Substitutions in a minibinder against an NTF2 fold protein

The starting design was an 85-residue minibinder, with an acidic loop followed by two helices, set against an NTF2 fold domain-containing protein from Pseudomonadota.

Target sequence: MKIHHWLLTCMFIYPSLAARADSGAQPVTEQQALRLTEIYVTQHYGKETAQAQKPYRVKKDGEHWIISGKPPKALGGNFRAVIGANGQLEKITHSK

Starting binder: QEYEEEEEEEEEEEEDEDGGNGDDNYRYLIRKLSSLIRSARRRLAKAAASSSSSAAAAAAIASLLRFIATLESLLQQAEAKLQSN

Modelled complex:
């Protein structure tokens, strides 16, 4: 039987933090969603696309973040990503 | 004036030789994710050490926990993909 080292940390720190954080679903912040979106766009479309379409536009839609890239001057359009409250990628597309 | 300008270290654009190679994306991602995780863990530690018990502090901690968990999952995925070549 093994005890994960970070589980011991969670027992000490997280119990009181979790009790306070359980006041409701707390989505990742706007900045956190922007950082995650950069990662997801790099995964799906490459580093160049993620960098070229900065700055990203962000809008909150219920519990989700809708984040899109700045359209490039050239052909190709931009990405659109839907980030869930926990920061997971729920949908990503790239328009033309 | 003081941005967290650690993202500027990602100017390793010398990756021309394999500009579409998935390995370069995963190496870049690993570096980016590691930096983000370190920064987020520091912010979590500061928030946890704070004696503040306001609703805003609780929300910040909850968001950081979710963010870090997602980043760590993404880091593991990137590391696995790079090493499965």
């Amino acid at each position: 039987m093994k005890i994960h080292h970070w589980l011991l940390t969670c027992m000490f720190i997280y119990p009181s933090l979790a009790a306070r954080a359980d006041s409701g679903a707390q989505p990742v912040t706007e900045q956190q969603a922007l950082r995650l979106t950069e990662i997801y766009v790099t995964q799906h479309y490459g580093k160049e696309t993620a960098q070229a379409q900065k700055p990203y536009r962000v809008k909150k839609d219920g519990e989700h973040w809708i984040i899109s890239g700045k359209p490039p001057k050239a052909l190709g359009g931009n990405f659109r990503a839907v980030i869930g409250a926990n920061g997971q990628l729920e949908k990503i597309t790239h328009s033309k | 004036q003081e941005y967290e300008e650690e993202e500027e270290e990602e100017e390793e654009e010398e990756e021309d030789e394999d500009g579409g190679n998935g390995d370069d994306n995963y190496r870049y991602l690993i570096r980016k994710l590691s930096s983000l995780i370190r920064s987020a863990r520091r912010r979590l530690a500061k928030a946890a050490a704070s004696s503040s018990s306001s609703a805003a502090a609780a929300a910040a901690i909850a968001s950081l926990l979710r963010f870090i968990a997602t980043l760590e999952s993404l880091l593991q995925q990137a590391e696995a993909k790079l090493q499965s070549n």

The binder's first helix laid Y28, L29, L33 and L36 along the target helix bearing R35, I39 and T42. Its second helix ran past the target's Q26 loop and brought F67, T70 and L71 against target L36. All structures and binding outcomes here were estimated by computation, and none was measured. Substitutions always refer to the binder, and the parent is the best design at the time.

Round 1 tried E10K/A48R/R66E/L74F. E10 had been free, A48 touched target L17, R66 hydrogen-bonded to the target's Q26 backbone, and L74 met target Y40. Predicted binding was essentially unchanged, and the parent stayed. R48 and E66 made no lasting contact while F74 still met Y40, suggesting that the lost contacts were dispensable or offset as the binder shifted.

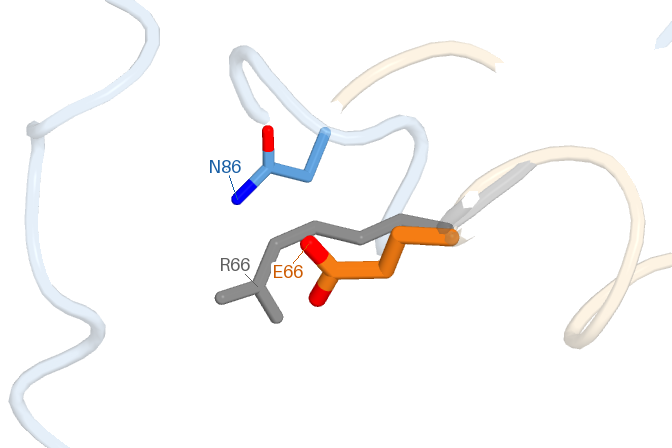
R66E near target N86, with the old binder overlaid on the new pose; old side chains are gray, new ones orange and target residues blue. These views use one predicted model apiece and draw its polar contacts as dashes; a bond that most other predictions lack is treated as absent in the text.

Round 2 made L36M/T70V. Binder L36 had rested on target R35 and I39, while T70 touched target L36 and hydrogen-bonded to the target's N86 backbone. The variant was predicted to grip more tightly and became the parent. M36 kept the same partners, and V70 gave up the hydrogen bond to sit against target L36 and G87. Swapping a hydroxyl for a methyl may suit that nonpolar spot, though neither substitution was tested alone.

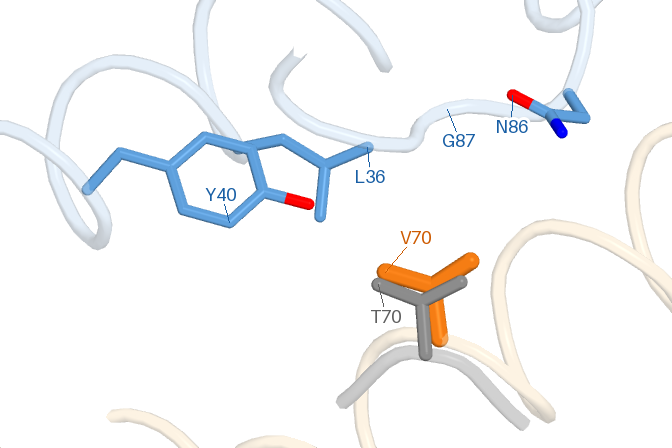
T70V among target L36, Y40, N86 and G87.

In round 3, Y28T/A58W replaced a tyrosine that lay on target T42 and K47 and hydrogen-bonded to target Q51, along with an uninvolved alanine. This left the modelled hold looser. T28 only grazed K47, and W58 only brushed target L17. Threonine was probably too short to cover the surface the ring had occupied.

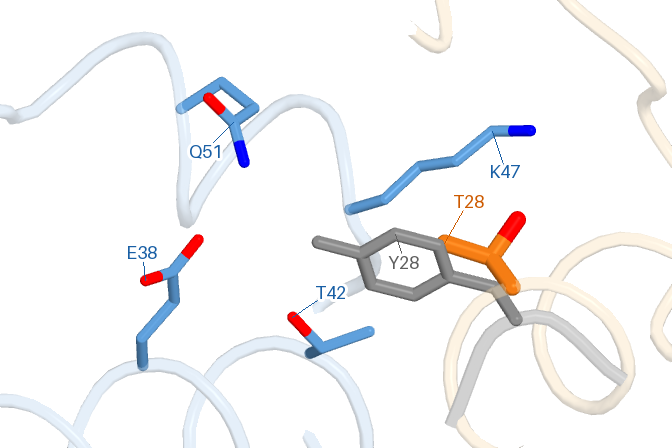
Y28T beside target E38, T42, K47 and Q51.

Round 4 tested E10D/R41Y/A58D/S63F. In this parent E10 touched target R35, and S63 hydrogen-bonded to the target's P27 backbone; R41 and A58 were free. Predicted binding fell sharply, and no reliable pose emerged. Phenylalanine could not supply serine's hydrogen bond and may have crowded the loop, but the cause remained uncertain.

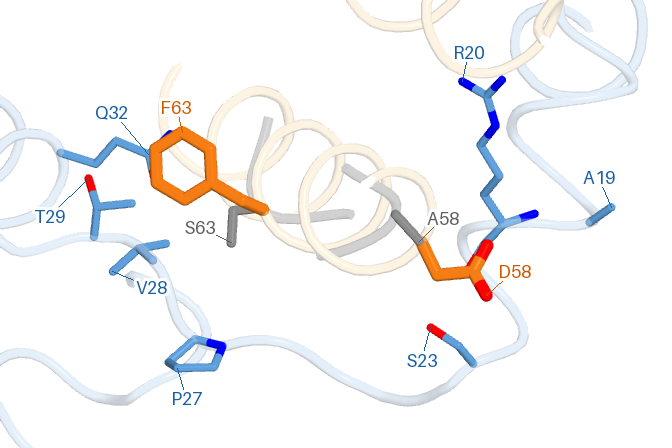
S63F and A58D overlaid on the parent's pose, near target R20, P27 and Q32.

Round 5 introduced N25S/I61K/R66Y/E72L. N25 had hydrogen-bonded to the target's K47 backbone, while I61 touched target L17, R66 met target V28 and N86, and E72 skimmed target W6. The binder was expected to grip more loosely. S25, K61 and L72 made no lasting contact, and Y66 lay against target Q26 and N86. Serine's shorter reach and a charge introduced near L17 were both plausible costs.

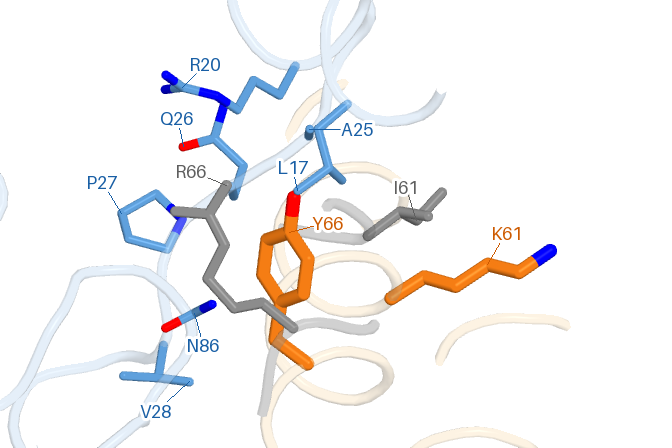
R66Y and I61K near target L17, Q26, V28 and N86.

Round 6 paired L65K/F67M. L65 had scarcely reached target A21, whereas F67 spanned target Q32, R35 and L36. The pair left the computed hold far looser. K65 was free, M67 retained only Q32, and binder M36 lost target I39. A flexible methionine probably could not replace the ring's broad face, though K65 may have contributed.

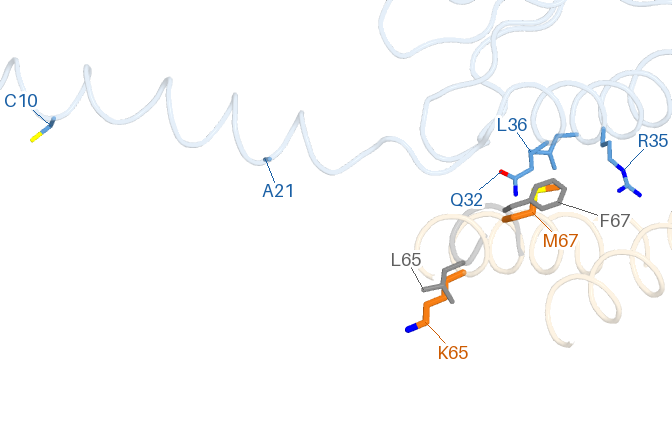
F67M and L65K near target A21, Q32, R35 and L36.

Round 7 brought E7I/E10R/M36I/F67Y. E7 had been free, E10 touched target R35, M36 met target R35 and I39, and F67 covered target Q32, R35 and L36. Predicted binding stayed about level, so the parent was kept. Neither loop residue engaged the target, while I36 and Y67 preserved their predecessors' contacts, apparently because they were similar enough in size and character.

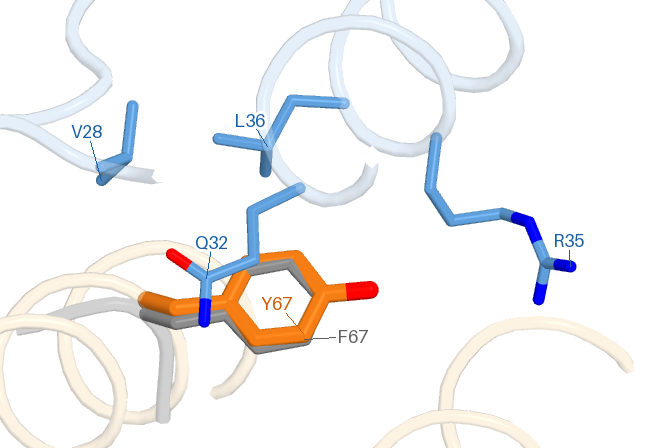
F67Y beside target V28, Q32, R35 and L36.

Round 8 combined N25D/A58V/F67Y/L71E. N25 had bonded to the target's K47 backbone, A58 was free, and both F67 and L71 touched target L36. A weaker grip was predicted. D25 lost the hydrogen bond, V58 stayed free, Y67 lost target R35, and E71 hardly reached L36. With tyrosine tolerated in round 7, the likelier costs were a carboxylate facing leucine and the loss of asparagine's donor group.

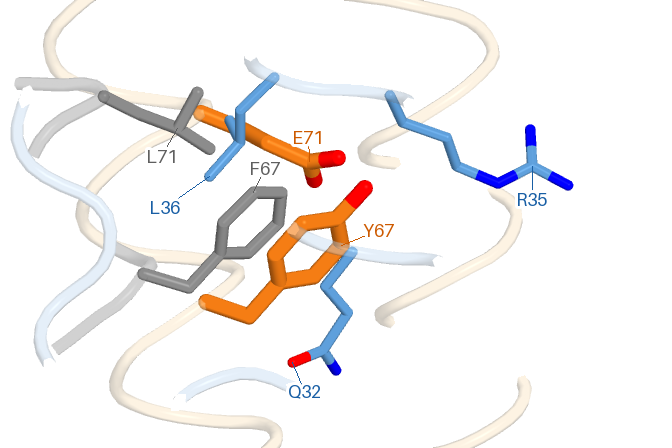
F67Y and L71E near target Q32, R35 and L36.

In round 9, E10Q/E13Y/L44T/F67Y altered the free E13, the E10 contact with target R35, the L44 contact with target Y14 and L17, and the ring over target Q32, R35 and L36. The predicted hold became much looser, with no dependable pose. Threonine favors helices less than leucine and may have unsettled the first helix, but no contacts were available to check this.

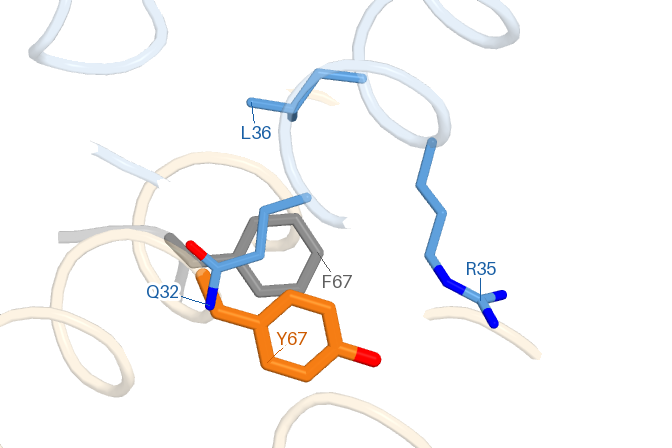
F67Y overlaid on the parent's pose, beside target Q32, R35 and L36.

Round 10 tried A59L/F67T/E72Y/Q77Y. A59 had touched target Q26, F67 covered target Q32, R35 and L36, and E72 and Q77 grazed target W6 and Q43, respectively. Modelled binding dropped steeply. L59 moved to target G24, T67 reached only target V28, and Y77 still grazed Q43. Y72 gained target I3, W6 and L7, which apparently could not make up for losing the ring at 67.

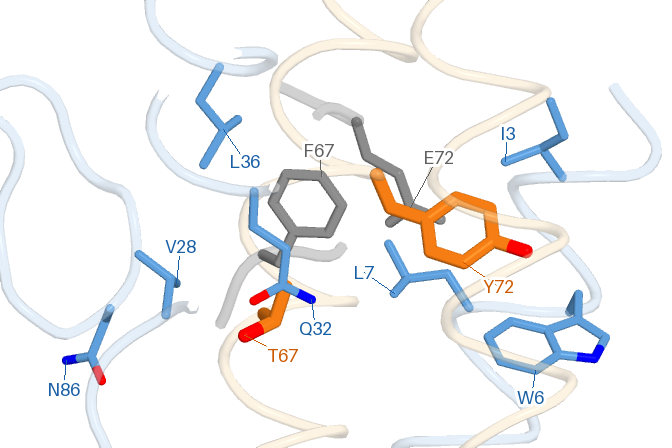
F67T and E72Y near target I3, W6, L7, V28 and L36.

Round 11 made N25F/M36G, replacing the hydrogen-bond donor to the target's K47 backbone and the methionine on target R35 and I39. The binder was predicted to hold on less tightly. F25 settled against target T42 and Q43, but G36 touched nothing and binder L29 lost target I39. Glycine likely left a gap and made the helix more flexible.

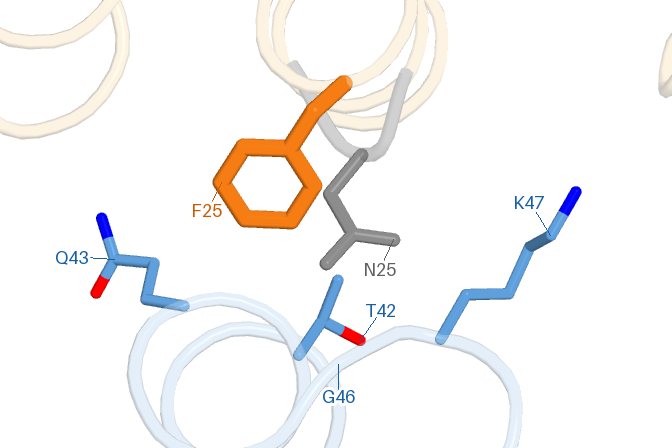
N25F beside target T42, Q43, G46 and K47.

Round 12 tested N25Q/A58Q/R66L/A78N. N25 had bonded to the target's K47 backbone, R66 lay on target V28 and N86, and both alanines were free. These substitutions left the computed hold tighter, and the variant became the parent. Q58 hydrogen-bonded to target R20, L66 kept V28 and N86, and Q25 and N78 made only glancing contacts. The new bond or leucine's nonpolar fit beside V28 may have helped. Binder L44 and A48 lost target L17, suggesting that this contact was dispensable.

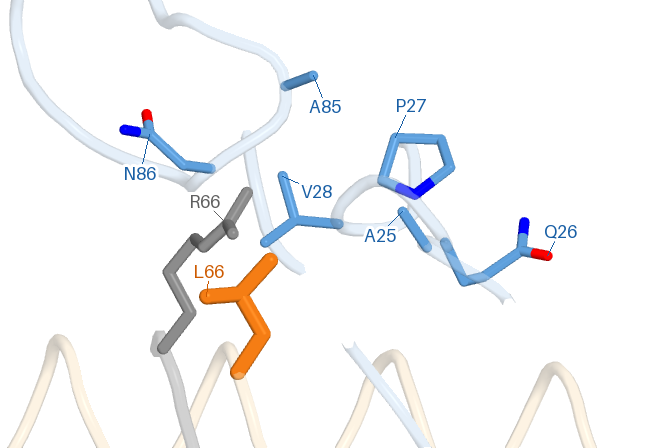
R66L among target Q26, P27, V28 and N86.

Round 13 introduced E12D/E17R/L33K/L65I. Of the old residues, only L33 had a steady partner, target I39. Predicted binding was greatly reduced, and no trustworthy pose was found. Placing lysine's charge against isoleucine seemed the likeliest cause, although it was not isolated.

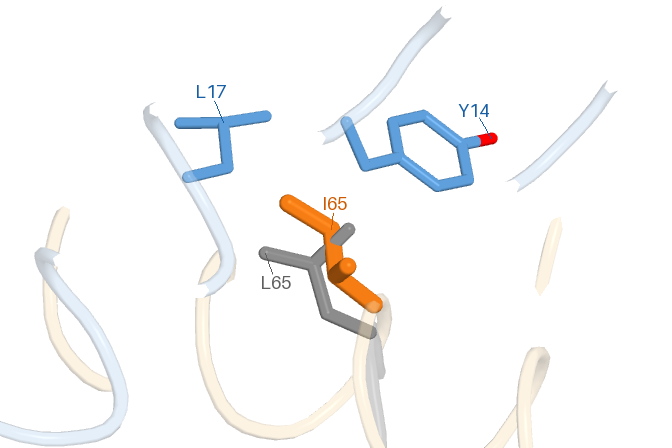
L65I overlaid on the parent's pose, near target Y14 and L17.

Round 14 brought E15K/E17D/A62V/F67K. The glutamates had been free, A62 touched target Q26, and F67 covered target Q32, R35 and L36. The expected grip was far weaker. In a different pose, K67 and the loop substitutions had no steady partners, while V62 occupied target L36 and G87. Lysine probably suited neither the nonpolar L36 nor the positive R35.

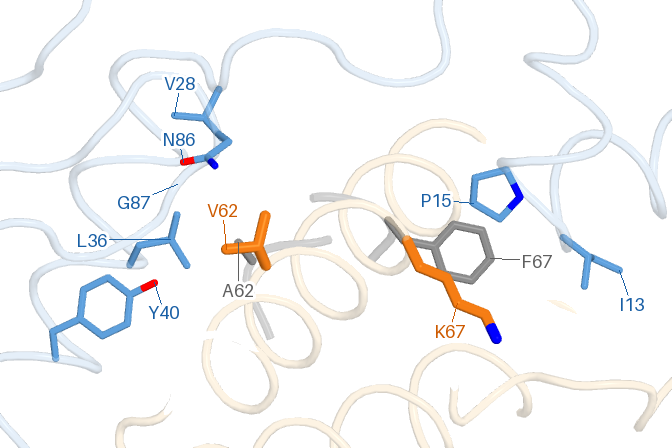
A62V and F67K near target V28, L36 and G87, with the old binder overlaid on the new pose.

In round 15, E17I/E72H/L74Y/Q76N changed three free residues and the leucine on target Y40. This left the modelled hold much looser. Y74 still met Y40 and added target Q43, H72 reached target W6, and I17 and N76 brushed the target, while binder A59 lost target Q26. These contacts did not explain so large a drop.

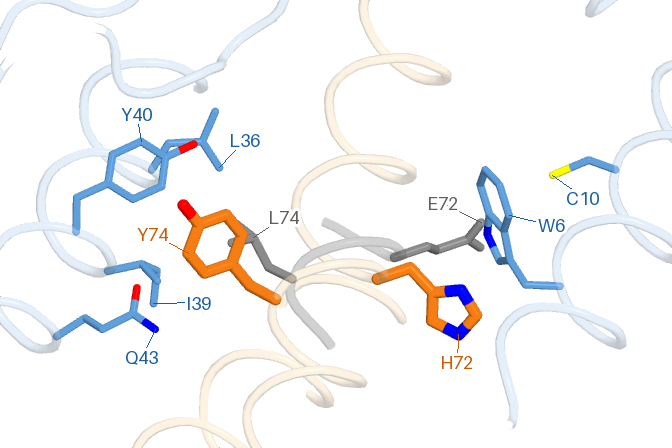
L74Y and E72H near target W6, Y40 and Q43.

Round 16 paired S39Q/R43Q, at positions with no lasting target contact. Predicted binding was about the same, and the parent remained. Binder Q39 hydrogen-bonded to target R35, and binder Q43 stayed free. Such a bond at the interface edge may merely have replaced one with water.

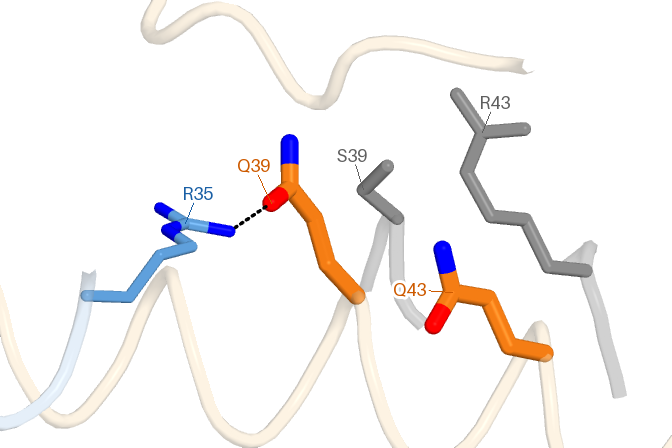
S39Q and R43Q near target R35.

Round 17 tried A62R/S63N. A62 had touched target Q26, and S63 bonded to the target's P27 backbone. The variant was predicted to grip about as tightly as the parent and was not kept. R62 formed a salt bridge with target D22, and N63 kept the backbone bond while adding one to target Q32. However, F67 lost target R35 and L71 lost target L36, perhaps cancelling those gains.

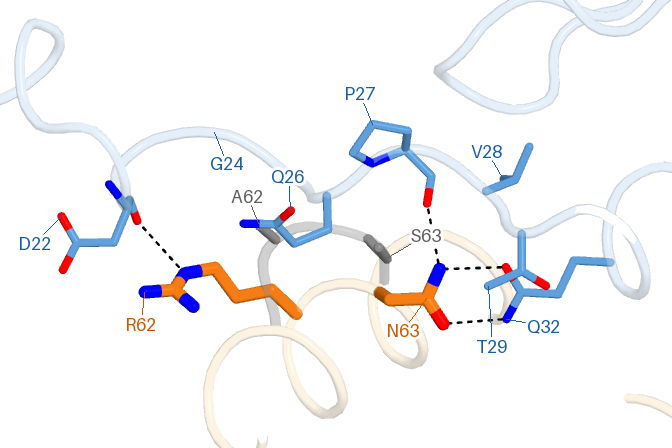
S63N and A62R near target D22, P27 and Q32.

Round 18 combined E12W/Q58E/L65H/F67W. E12 and L65 had been free, Q58 bonded to target R20, and F67 spanned target Q32, R35 and L36. The computed hold became far looser. W67 kept those partners, but the other new residues made no steady contact, and binder K32 lost target I39 and its salt bridge to target E38. The bulkier ring may have displaced the binder, and the lost R20 bond may also have mattered.

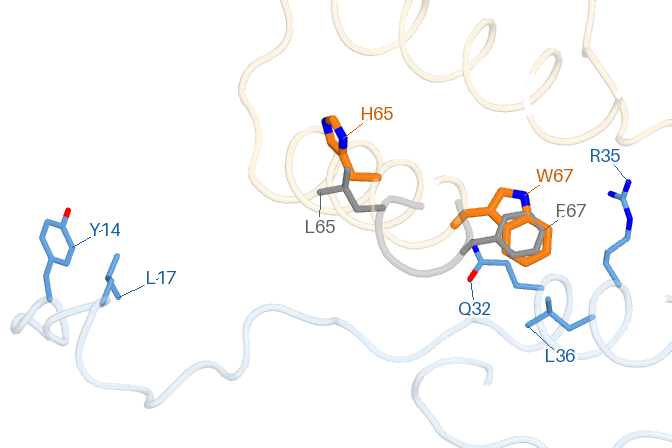
F67W and L65H near target L17, Q32, R35 and L36.

Round 19 made Y28E/L29K. Y28 had lain on target T42 and K47, and L29 on target I39, T42 and Q43. Predicted binding fell sharply, leaving no credible pose. Two charges probably could not replace the ring and leucine that had covered this end of the target helix.

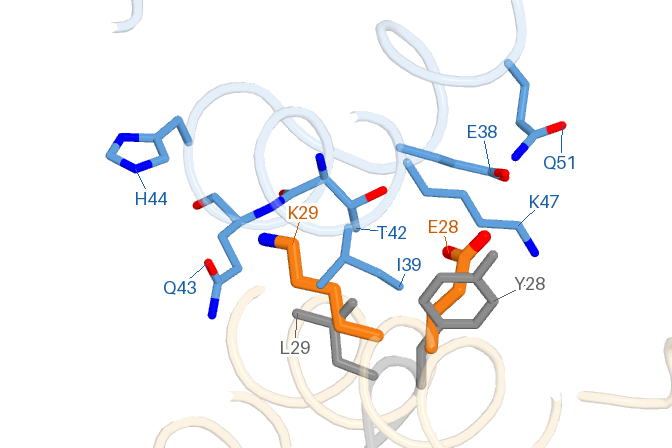
L29K and Y28E overlaid on the parent's pose, near target I39, T42, Q43 and K47.

The best design overall came from round 12 and carried N25Q/L36M/A58Q/R66L/T70V/A78N. It had a confidently modelled interface and was predicted to bind better than the start.

Final binder: QEYEEEEEEEEEEEEDEDGGNGDDQYRYLIRKLSSMIRSARRRLAKAAASSSSSAAAQAAIASLLLFIAVLESLLQQNEAKLQSN

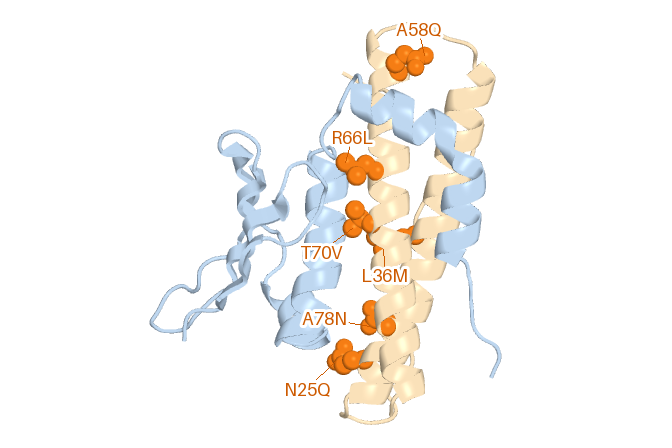
The final complex, with the target pale blue, the binder pale orange and side chains that differ from the start as orange spheres.

The predictions favored nonpolar coverage of the target helix, although every substitution was tested in combination. On the binder's first helix, that meant a ring at 28 over target T42 and K47, leucines at 29 and 33 against target I39, and methionine or isoleucine at 36, with K32 pairing with target E38. On the second, it meant F67, V70 and L71 around target L36, and leucine or perhaps phenylalanine at 74 against target Y40. Near the target's loops, the favored design had leucine at 66, a small hydrogen-bond donor at 63 for the P27 backbone, and glutamine at 58 for R20.

The predictions argued against charges at binder positions 28, 29, 33, 67 and 71, glycine at 36, and a bulky ring at 63. At 67, tyrosine was tolerated in one combination, but every variant with a nonaromatic residue or tryptophan fared far worse. Extra contacts at the edges brought no reliable predicted gain, so preserving the fit around target L36 and I39 came first.